# Designing a minibinder against DarP

A lone phenylalanine lies among the many arginines of this largely helical site on DarP, the dual-action ribosomal maturation protein of Gammaproteobacteria. All structures and binding effects described here are computed, not measured.

The target: MSSDFDDFEHDEKLGGERPKSKSQLKREMHALQALGEELARLSPEQFKKFELPEALRDAVEEARRINSRGALKRQLQYVGRVMRDVDPAPIREQLDALRGQSRQAAARLHRIERWRDRLLEQGDHVLEELLAAHPDVDRQYLRQLVRNAGKEKQANKPPRSARLLFRYLRELMEEKS

The 63-residue starting binder: MDELTEEQKKFVEKAAWSMGEPPEKMAEETLDLFQGMGILVDWNELLKVVKEYLEIIEKEDKQ

Predicted structure:
């Protein structure tokens, strides 16, 4: 039965480490498994860029190939066990950086979406603003897309022209993501 | 891994990025949107949903 009363002893003699409680060990194991599950959910392009110890990469690659829910659960538990043998901090740092990159990519897509919506709502005013920033814009094509999108919306048709407008704007504005 | 929820499937449909794009590019862009919001979705399940919607769009274009 350890005492709650021995708070001011020197760290050197105590080593500074108490045995982890059963609850602490369980929380740490769940966190490691969750980290592995996040790795398994990445796109192939995202996963390819991660720097992982070979044993962990192999275990996660196997999880990414499994279609059966029971087999996947067992493989993810194994990934969690492999994770105990690695320092998770560099992995967490890479995931944090990925989330930041994803937020930036999302922000770029939302800017293009806003241009599209403004063109659809306000037409020529917004088109002149776009031309000032991008003189190579095909003015006639954009006007056609805006007109057609309005007709499609009024007729309750699929929004084909709005999709084409987004694609054109993305290509016009794209720094490659 | 878990299938996308019906709300997430509707989000994929409304994202609408990909007239004439490969399904993988649409799925990557849509994954960026989910990851930017802090929502975990499985790549393979997202790609399945994207392929389903692109098939629907292709059929609409033939009418």

Each trial mutates the best design so far. Mutated residues belong to the binder, and their contact partners to the target.

## The tryptophans and the surrounding surface

Trial 1 combines W17L and W43Y. Trp17 rests on target Phe166, while Trp43 covers Ser43 and Pro44 and shares a backbone hydrogen bond with Arg41. There is reason to expect that the pair weakens binding. Tyr43 keeps those contacts, but Leu17 only grazes Arg163, so lost aromatic packing may contribute.

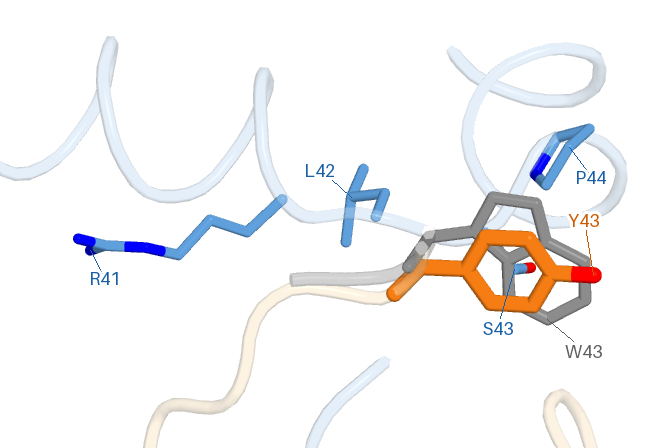
W43Y beside target Arg41, Ser43 and Pro44, with the old side chain gray, the new orange and the target blue. Throughout, dashed lines are the polar contacts of just the one model drawn; the description keeps to bonds found in a majority of the models.

Trial 2 makes E28Y and N44W. Glu28 lies near the like-charged target Glu45, and Asn44 brushes Arg64. Next to the starting design, this variant is predicted to bind far worse. It has no reliable placement, so contacts cannot explain the loss.

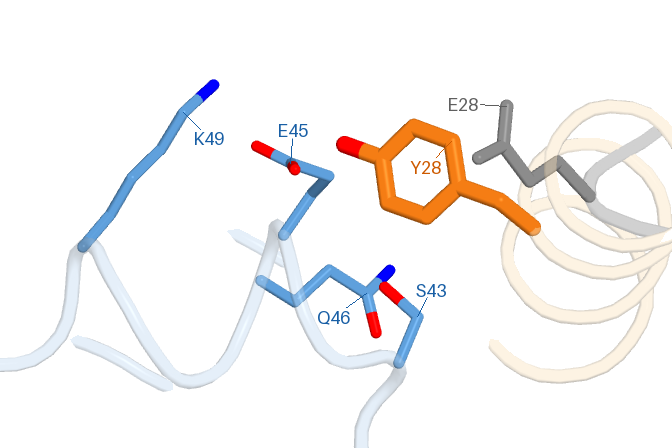
E28Y near target Glu45, Gln46 and Lys49.

Trial 3 pairs L40P, at a loop leucine touching target Glu38, with W43Y beside Pro44. The variant probably binds worse, by prediction. Pro40 meets Arg41, and Tyr43 keeps the tryptophan's partners and adds Leu42. A stiffer loop or the smaller ring could be responsible.

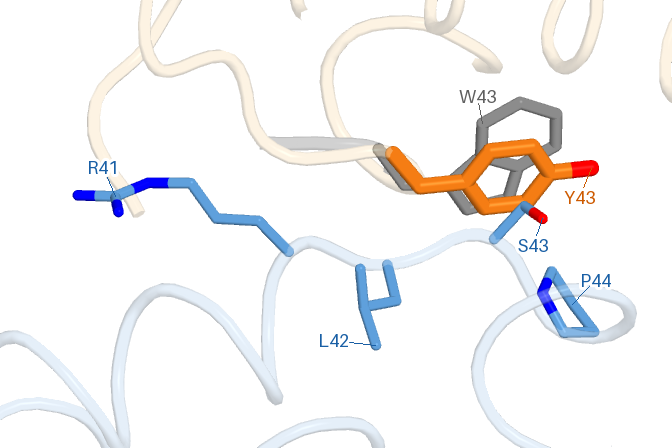
W43Y with target Arg41, Leu42, Ser43 and Pro44.

Trial 4 introduces W17E and L31Y, at residues lying against target Phe166 and Ser43 respectively. We can expect much weaker binding. No dependable pose emerges; glutamate may suit the aromatic patch poorly, or tyrosine may crowd its neighbors.

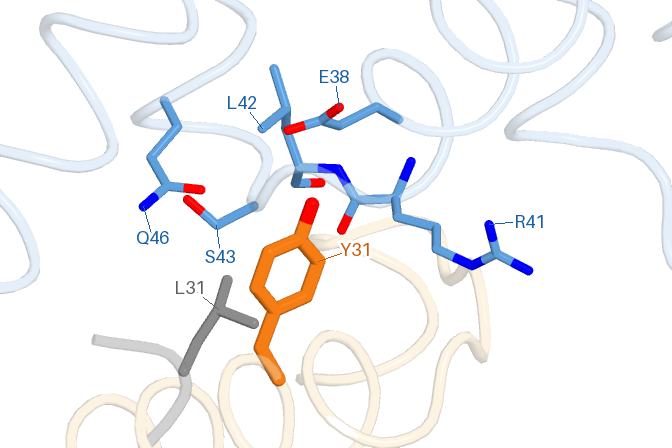
L31Y overlaid on the earlier pose, near target Ser43 and Gln46.

Trial 5 tries W17G, opposite target Phe166, and D61Q, at an aspartate salt-bridged to Arg160. Compared with the starting design, predicted binding is far worse. The complex is uncertain, but removing a large ring and a paired charge could cost both packing and attraction.

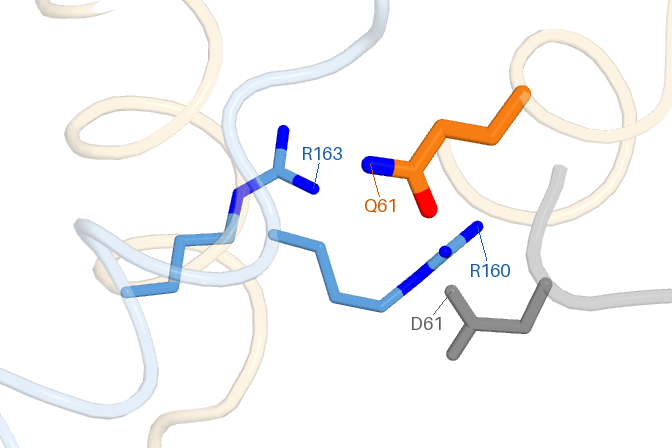
D61Q overlaid on the earlier pose, near target Arg160 and Arg163.

## The second helix and the following loop

Trial 6 makes G36A and L40E. Gly36 skims target Ser102 and Arg103, and Leu40 leans on Glu38. The modelled variant probably binds better, and both mutations are carried forward. Ala36 packs against Arg103, while Glu40 forms salt bridges with Arg41 and Arg99 that may outweigh repulsion from Glu38. Alanine also favors a helix more than glycine does, so either mutation could help.

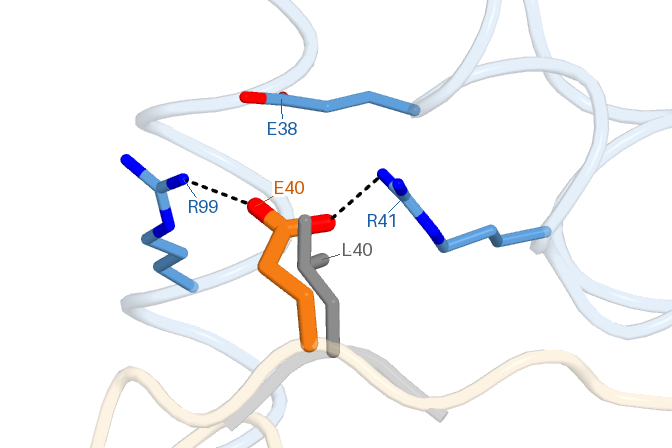
L40E among target Glu38, Arg41 and Arg99.

Trial 7 introduces E29W and D32L. Glu29 touches target Leu109 and pairs with Arg170; Asp32 hydrogen-bonds to Ser102 and touches Ala105. There is reason to expect far weaker binding. The binder finds no convincing position, perhaps because the added bulk does not fit.

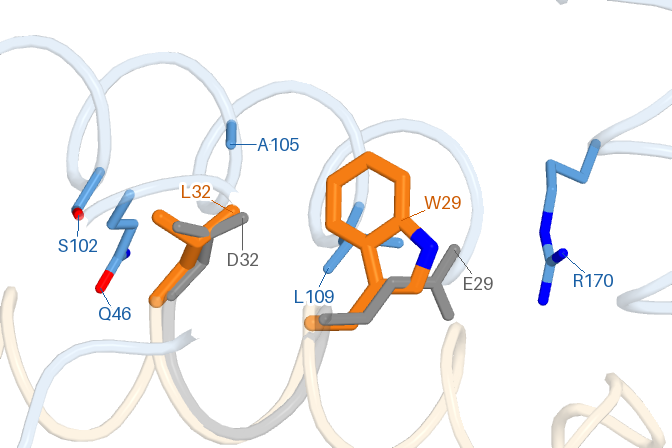
E29W and D32L overlaid on the earlier pose, near target Ser102, Leu109 and Arg170.

Trial 8 combines A36K, against target Arg103, with W43T, whose tryptophan spans target residues Arg41 to Pro44. Next to the best design so far, predicted binding is much worse. No pose is trustworthy, but lysine could repel Arg103, and threonine offers little packing surface.

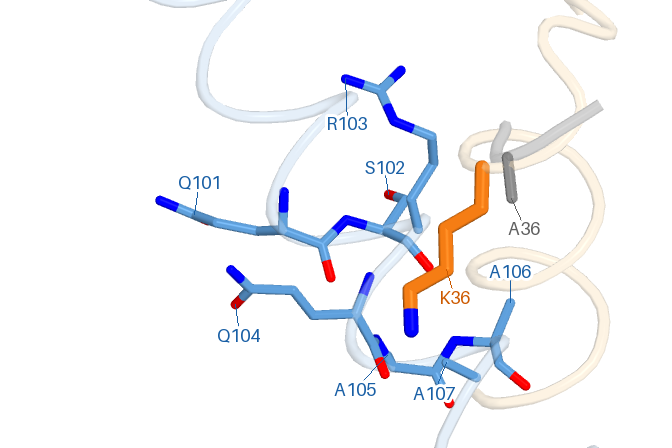
A36K overlaid on the earlier pose, near target Ser102, Arg103 and Ala106.

## Around target Pro158 and Ser102

Trial 9 makes W17D and E60L. Trp17 now contacts target Leu109 and Phe166, and Glu60 rests on Pro158. The variant probably binds far worse, by computation. Its placement is unresolved, though aspartate seems a poor partner for that nonpolar patch.

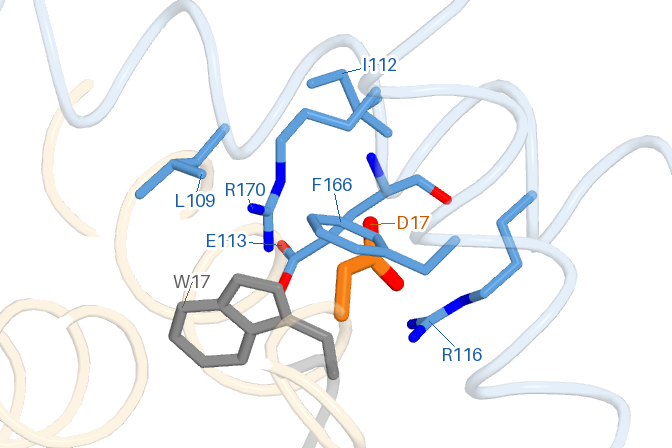
W17D overlaid on the earlier pose, near target Leu109 and Phe166.

Trial 10 tries Q35M and V41Y. Gln35 hydrogen-bonds to target Gln46 and Ser102, while Val41 hardly reaches Arg41. We can expect the pair to weaken binding greatly. Met35 touches Leu98, Tyr41 stays marginal, and binder Glu21 loses its salt bridge to Arg170. Methionine cannot reproduce the amide's hydrogen bonds, a plausible cost.

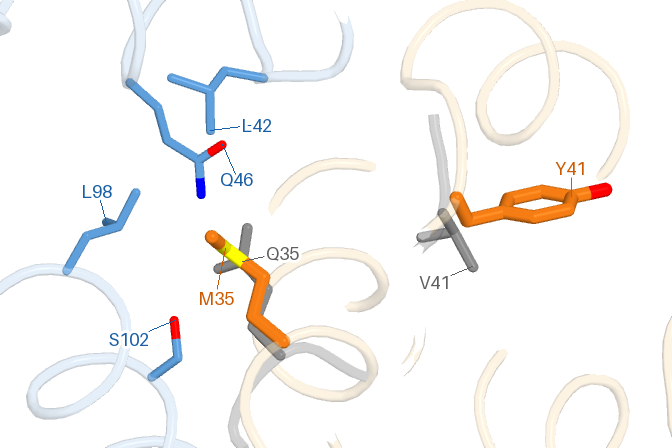
Q35M and V41Y with target Gln46, Leu98 and Ser102.

Trial 11 pairs M37K, at a residue with no lasting target contact, with E60A, against Pro158. Relative to the best design so far, this variant is predicted to bind better, and both mutations stay. Lys37 has no steady partner, Ala60 only brushes Pro158, and salt bridges from binder Glu21 to Arg170 and binder Asp61 to Arg160 disappear. Although binder Glu29 gains packing against Arg170, the contacts do not readily explain the improvement.

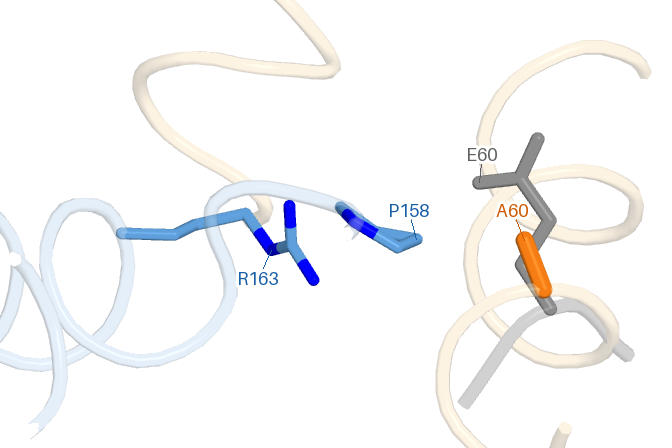
E60A beside target Pro158 and Arg163.

## The loops and chain ends

Trial 12 makes W17E and P22M. Trp17 now lies on target Pro159, with a backbone hydrogen bond to Arg163; Pro22 has no consistent partner. Predicted binding is probably far worse, and no clear pose results. Losing the large ring may matter, as may loosening the loop.

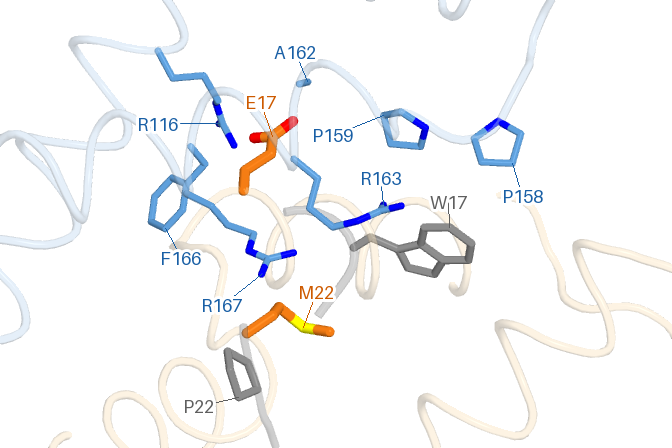
W17E and P22M overlaid on the earlier pose, near target Pro159, Arg163 and Phe166.

Trial 13 introduces S18Y and D42Q. Ser18 lightly touches target Arg116, Arg163 and Phe166, and Asp42 skims Ala40 and Arg41. There is reason to expect much weaker binding. Yet Tyr18 packs against Arg116, Pro159 and Ala162, and Gln42 against Arg41, while binder Glu29 loses its packing with Arg170. The cause is unclear, and added contact need not mean a better fit.

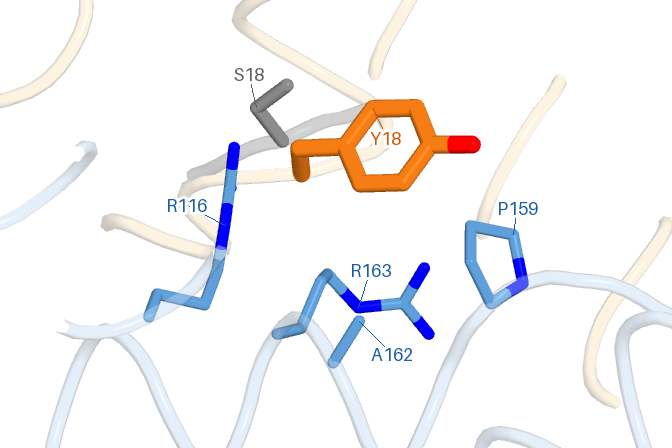
S18Y among target Arg116, Pro159 and Ala162.

Trial 14 combines G20R and D61Y. Gly20 grazes target Arg163, while Asp61 now pairs with that arginine and touches Arg160. Next to the best design so far, modelled binding is far worse. The pose is uncertain, but adding a positive charge and removing a negative one near arginines is plausibly unfavorable.

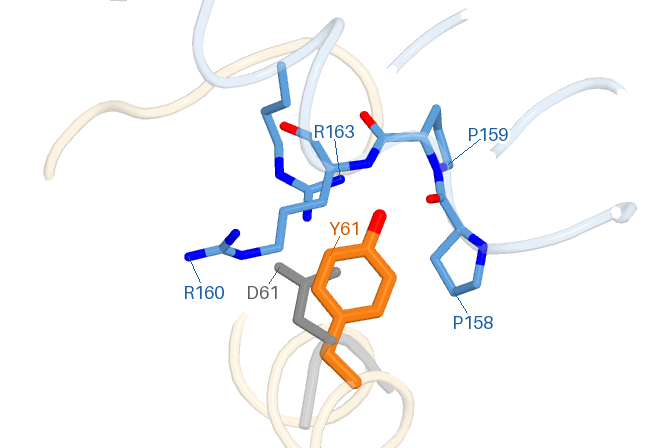
D61Y overlaid on the earlier pose, near target Arg160 and Arg163.

Trial 15 tries M1W and K25W. Met1 contacts target Arg41 and Leu72; Lys25 lies against the like-charged Arg170 and pairs with Glu174. The variant probably binds far worse, by prediction, and cannot be placed reliably. Tryptophan cannot supply that salt bridge, and either ring might be too bulky.

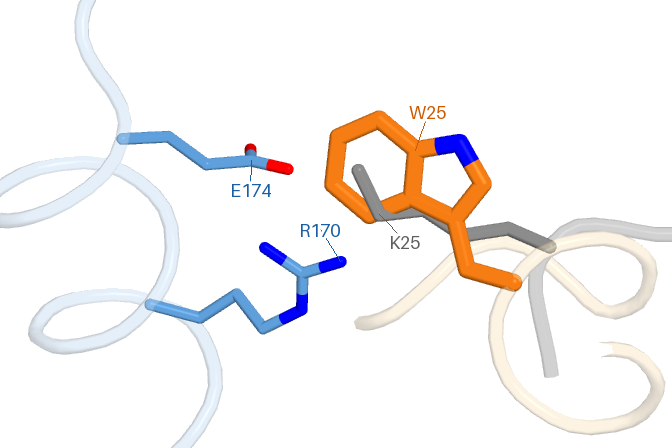
K25W overlaid on the earlier pose, near target Arg170 and Glu174.

## The second helix's face and the third helix's tip

Trial 16 makes E28L and L33E. Glu28 just reaches target Glu45, while Leu33 nestles against Ala106 and Leu109. We can expect much weaker binding. No credible pose appears, possibly because burying a charge in that nonpolar patch is costly.

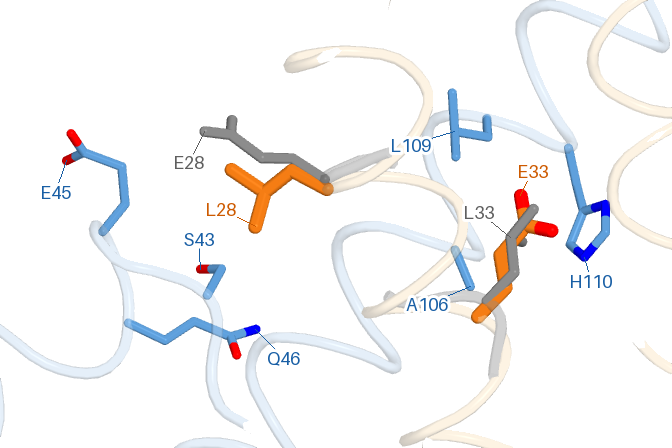
E28L and L33E overlaid on the earlier pose, near target Glu45, Ala106 and Leu109.

Trial 17 pairs A36Q, against target Arg103, with D61W, at the aspartate contacting Arg160 and Arg163. Compared with the best design so far, predicted binding is far worse. Without a dependable pose, crowding and the lost charge remain only possible explanations.

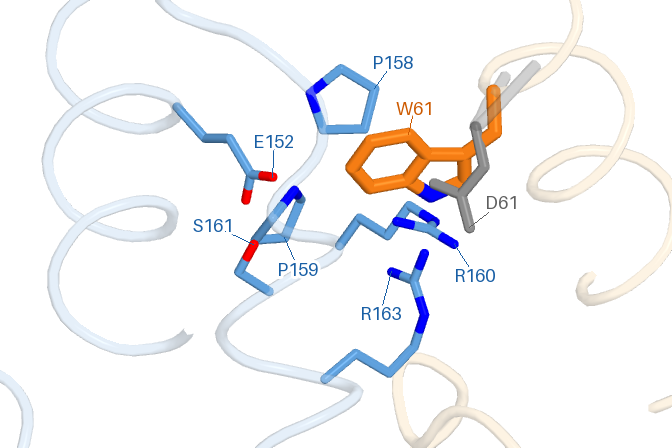
D61W overlaid on the earlier pose, near target Pro158, Arg160 and Arg163.

Trial 18 introduces E29M and D32A. Glu29 touches target Leu109 and pairs with Arg170, while Asp32 hydrogen-bonds to Ser102 and touches Ala105. The modelled variant probably binds better, and both mutations are kept. Met29 lies against Leu109 and Phe166, and Ala32 only skims Ser102 and Ala105. Binder Glu21 takes over the Arg170 salt bridge, and binder Ser18 gains a backbone hydrogen bond to Arg116. Trial 7 removes the same acids, so the contrast suggests that flexible methionine and small alanine fit where the bulkier pair does not.

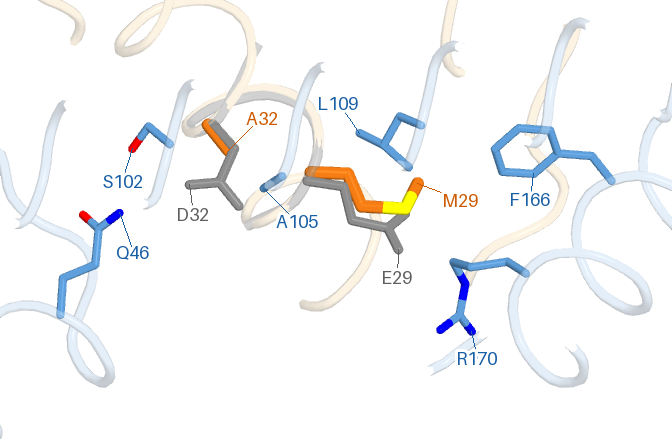
E29M and D32A with target Ser102, Leu109, Phe166 and Arg170.

## The whole interface

The best design overall carries E29M, D32A, G36A, M37K, L40E and E60A. It is predicted to bind far better than the start, with a confidently modelled interface.

Its sequence: MDELTEEQKKFVEKAAWSMGEPPEKMAEMTLALFQAKGIEVDWNELLKVVKEYLEIIEKADKQ

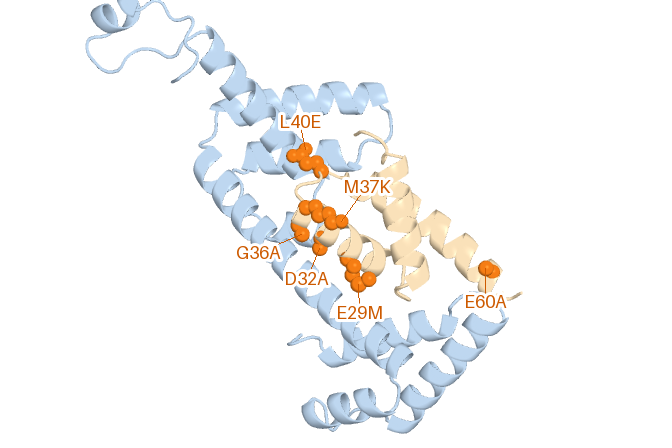
The final complex, with the target pale blue, the binder pale orange and side chains that differ from the start as orange spheres.

Because the mutations come in pairs, preferences at single positions are inferences. The predictions favor a nonpolar center, with binder Met29 and Leu33 covering target Ala106, Leu109 and Phe166, and small alanines at binder positions 32 and 36. They also favor keeping the binder's large aromatic Trp17 and Trp43, since every variant replacing either fares worse.

Around that center, the predictions favor matched polar side chains: binder Gln35 for target Gln46 and Ser102, acids at binder positions 21, 40 and 61 for the target's arginines, and binder Lys25 for target Glu174. They disfavor acids at binder positions 17 and 33, long side chains at 36, and new aromatic rings in place of small or salt-bridging residues.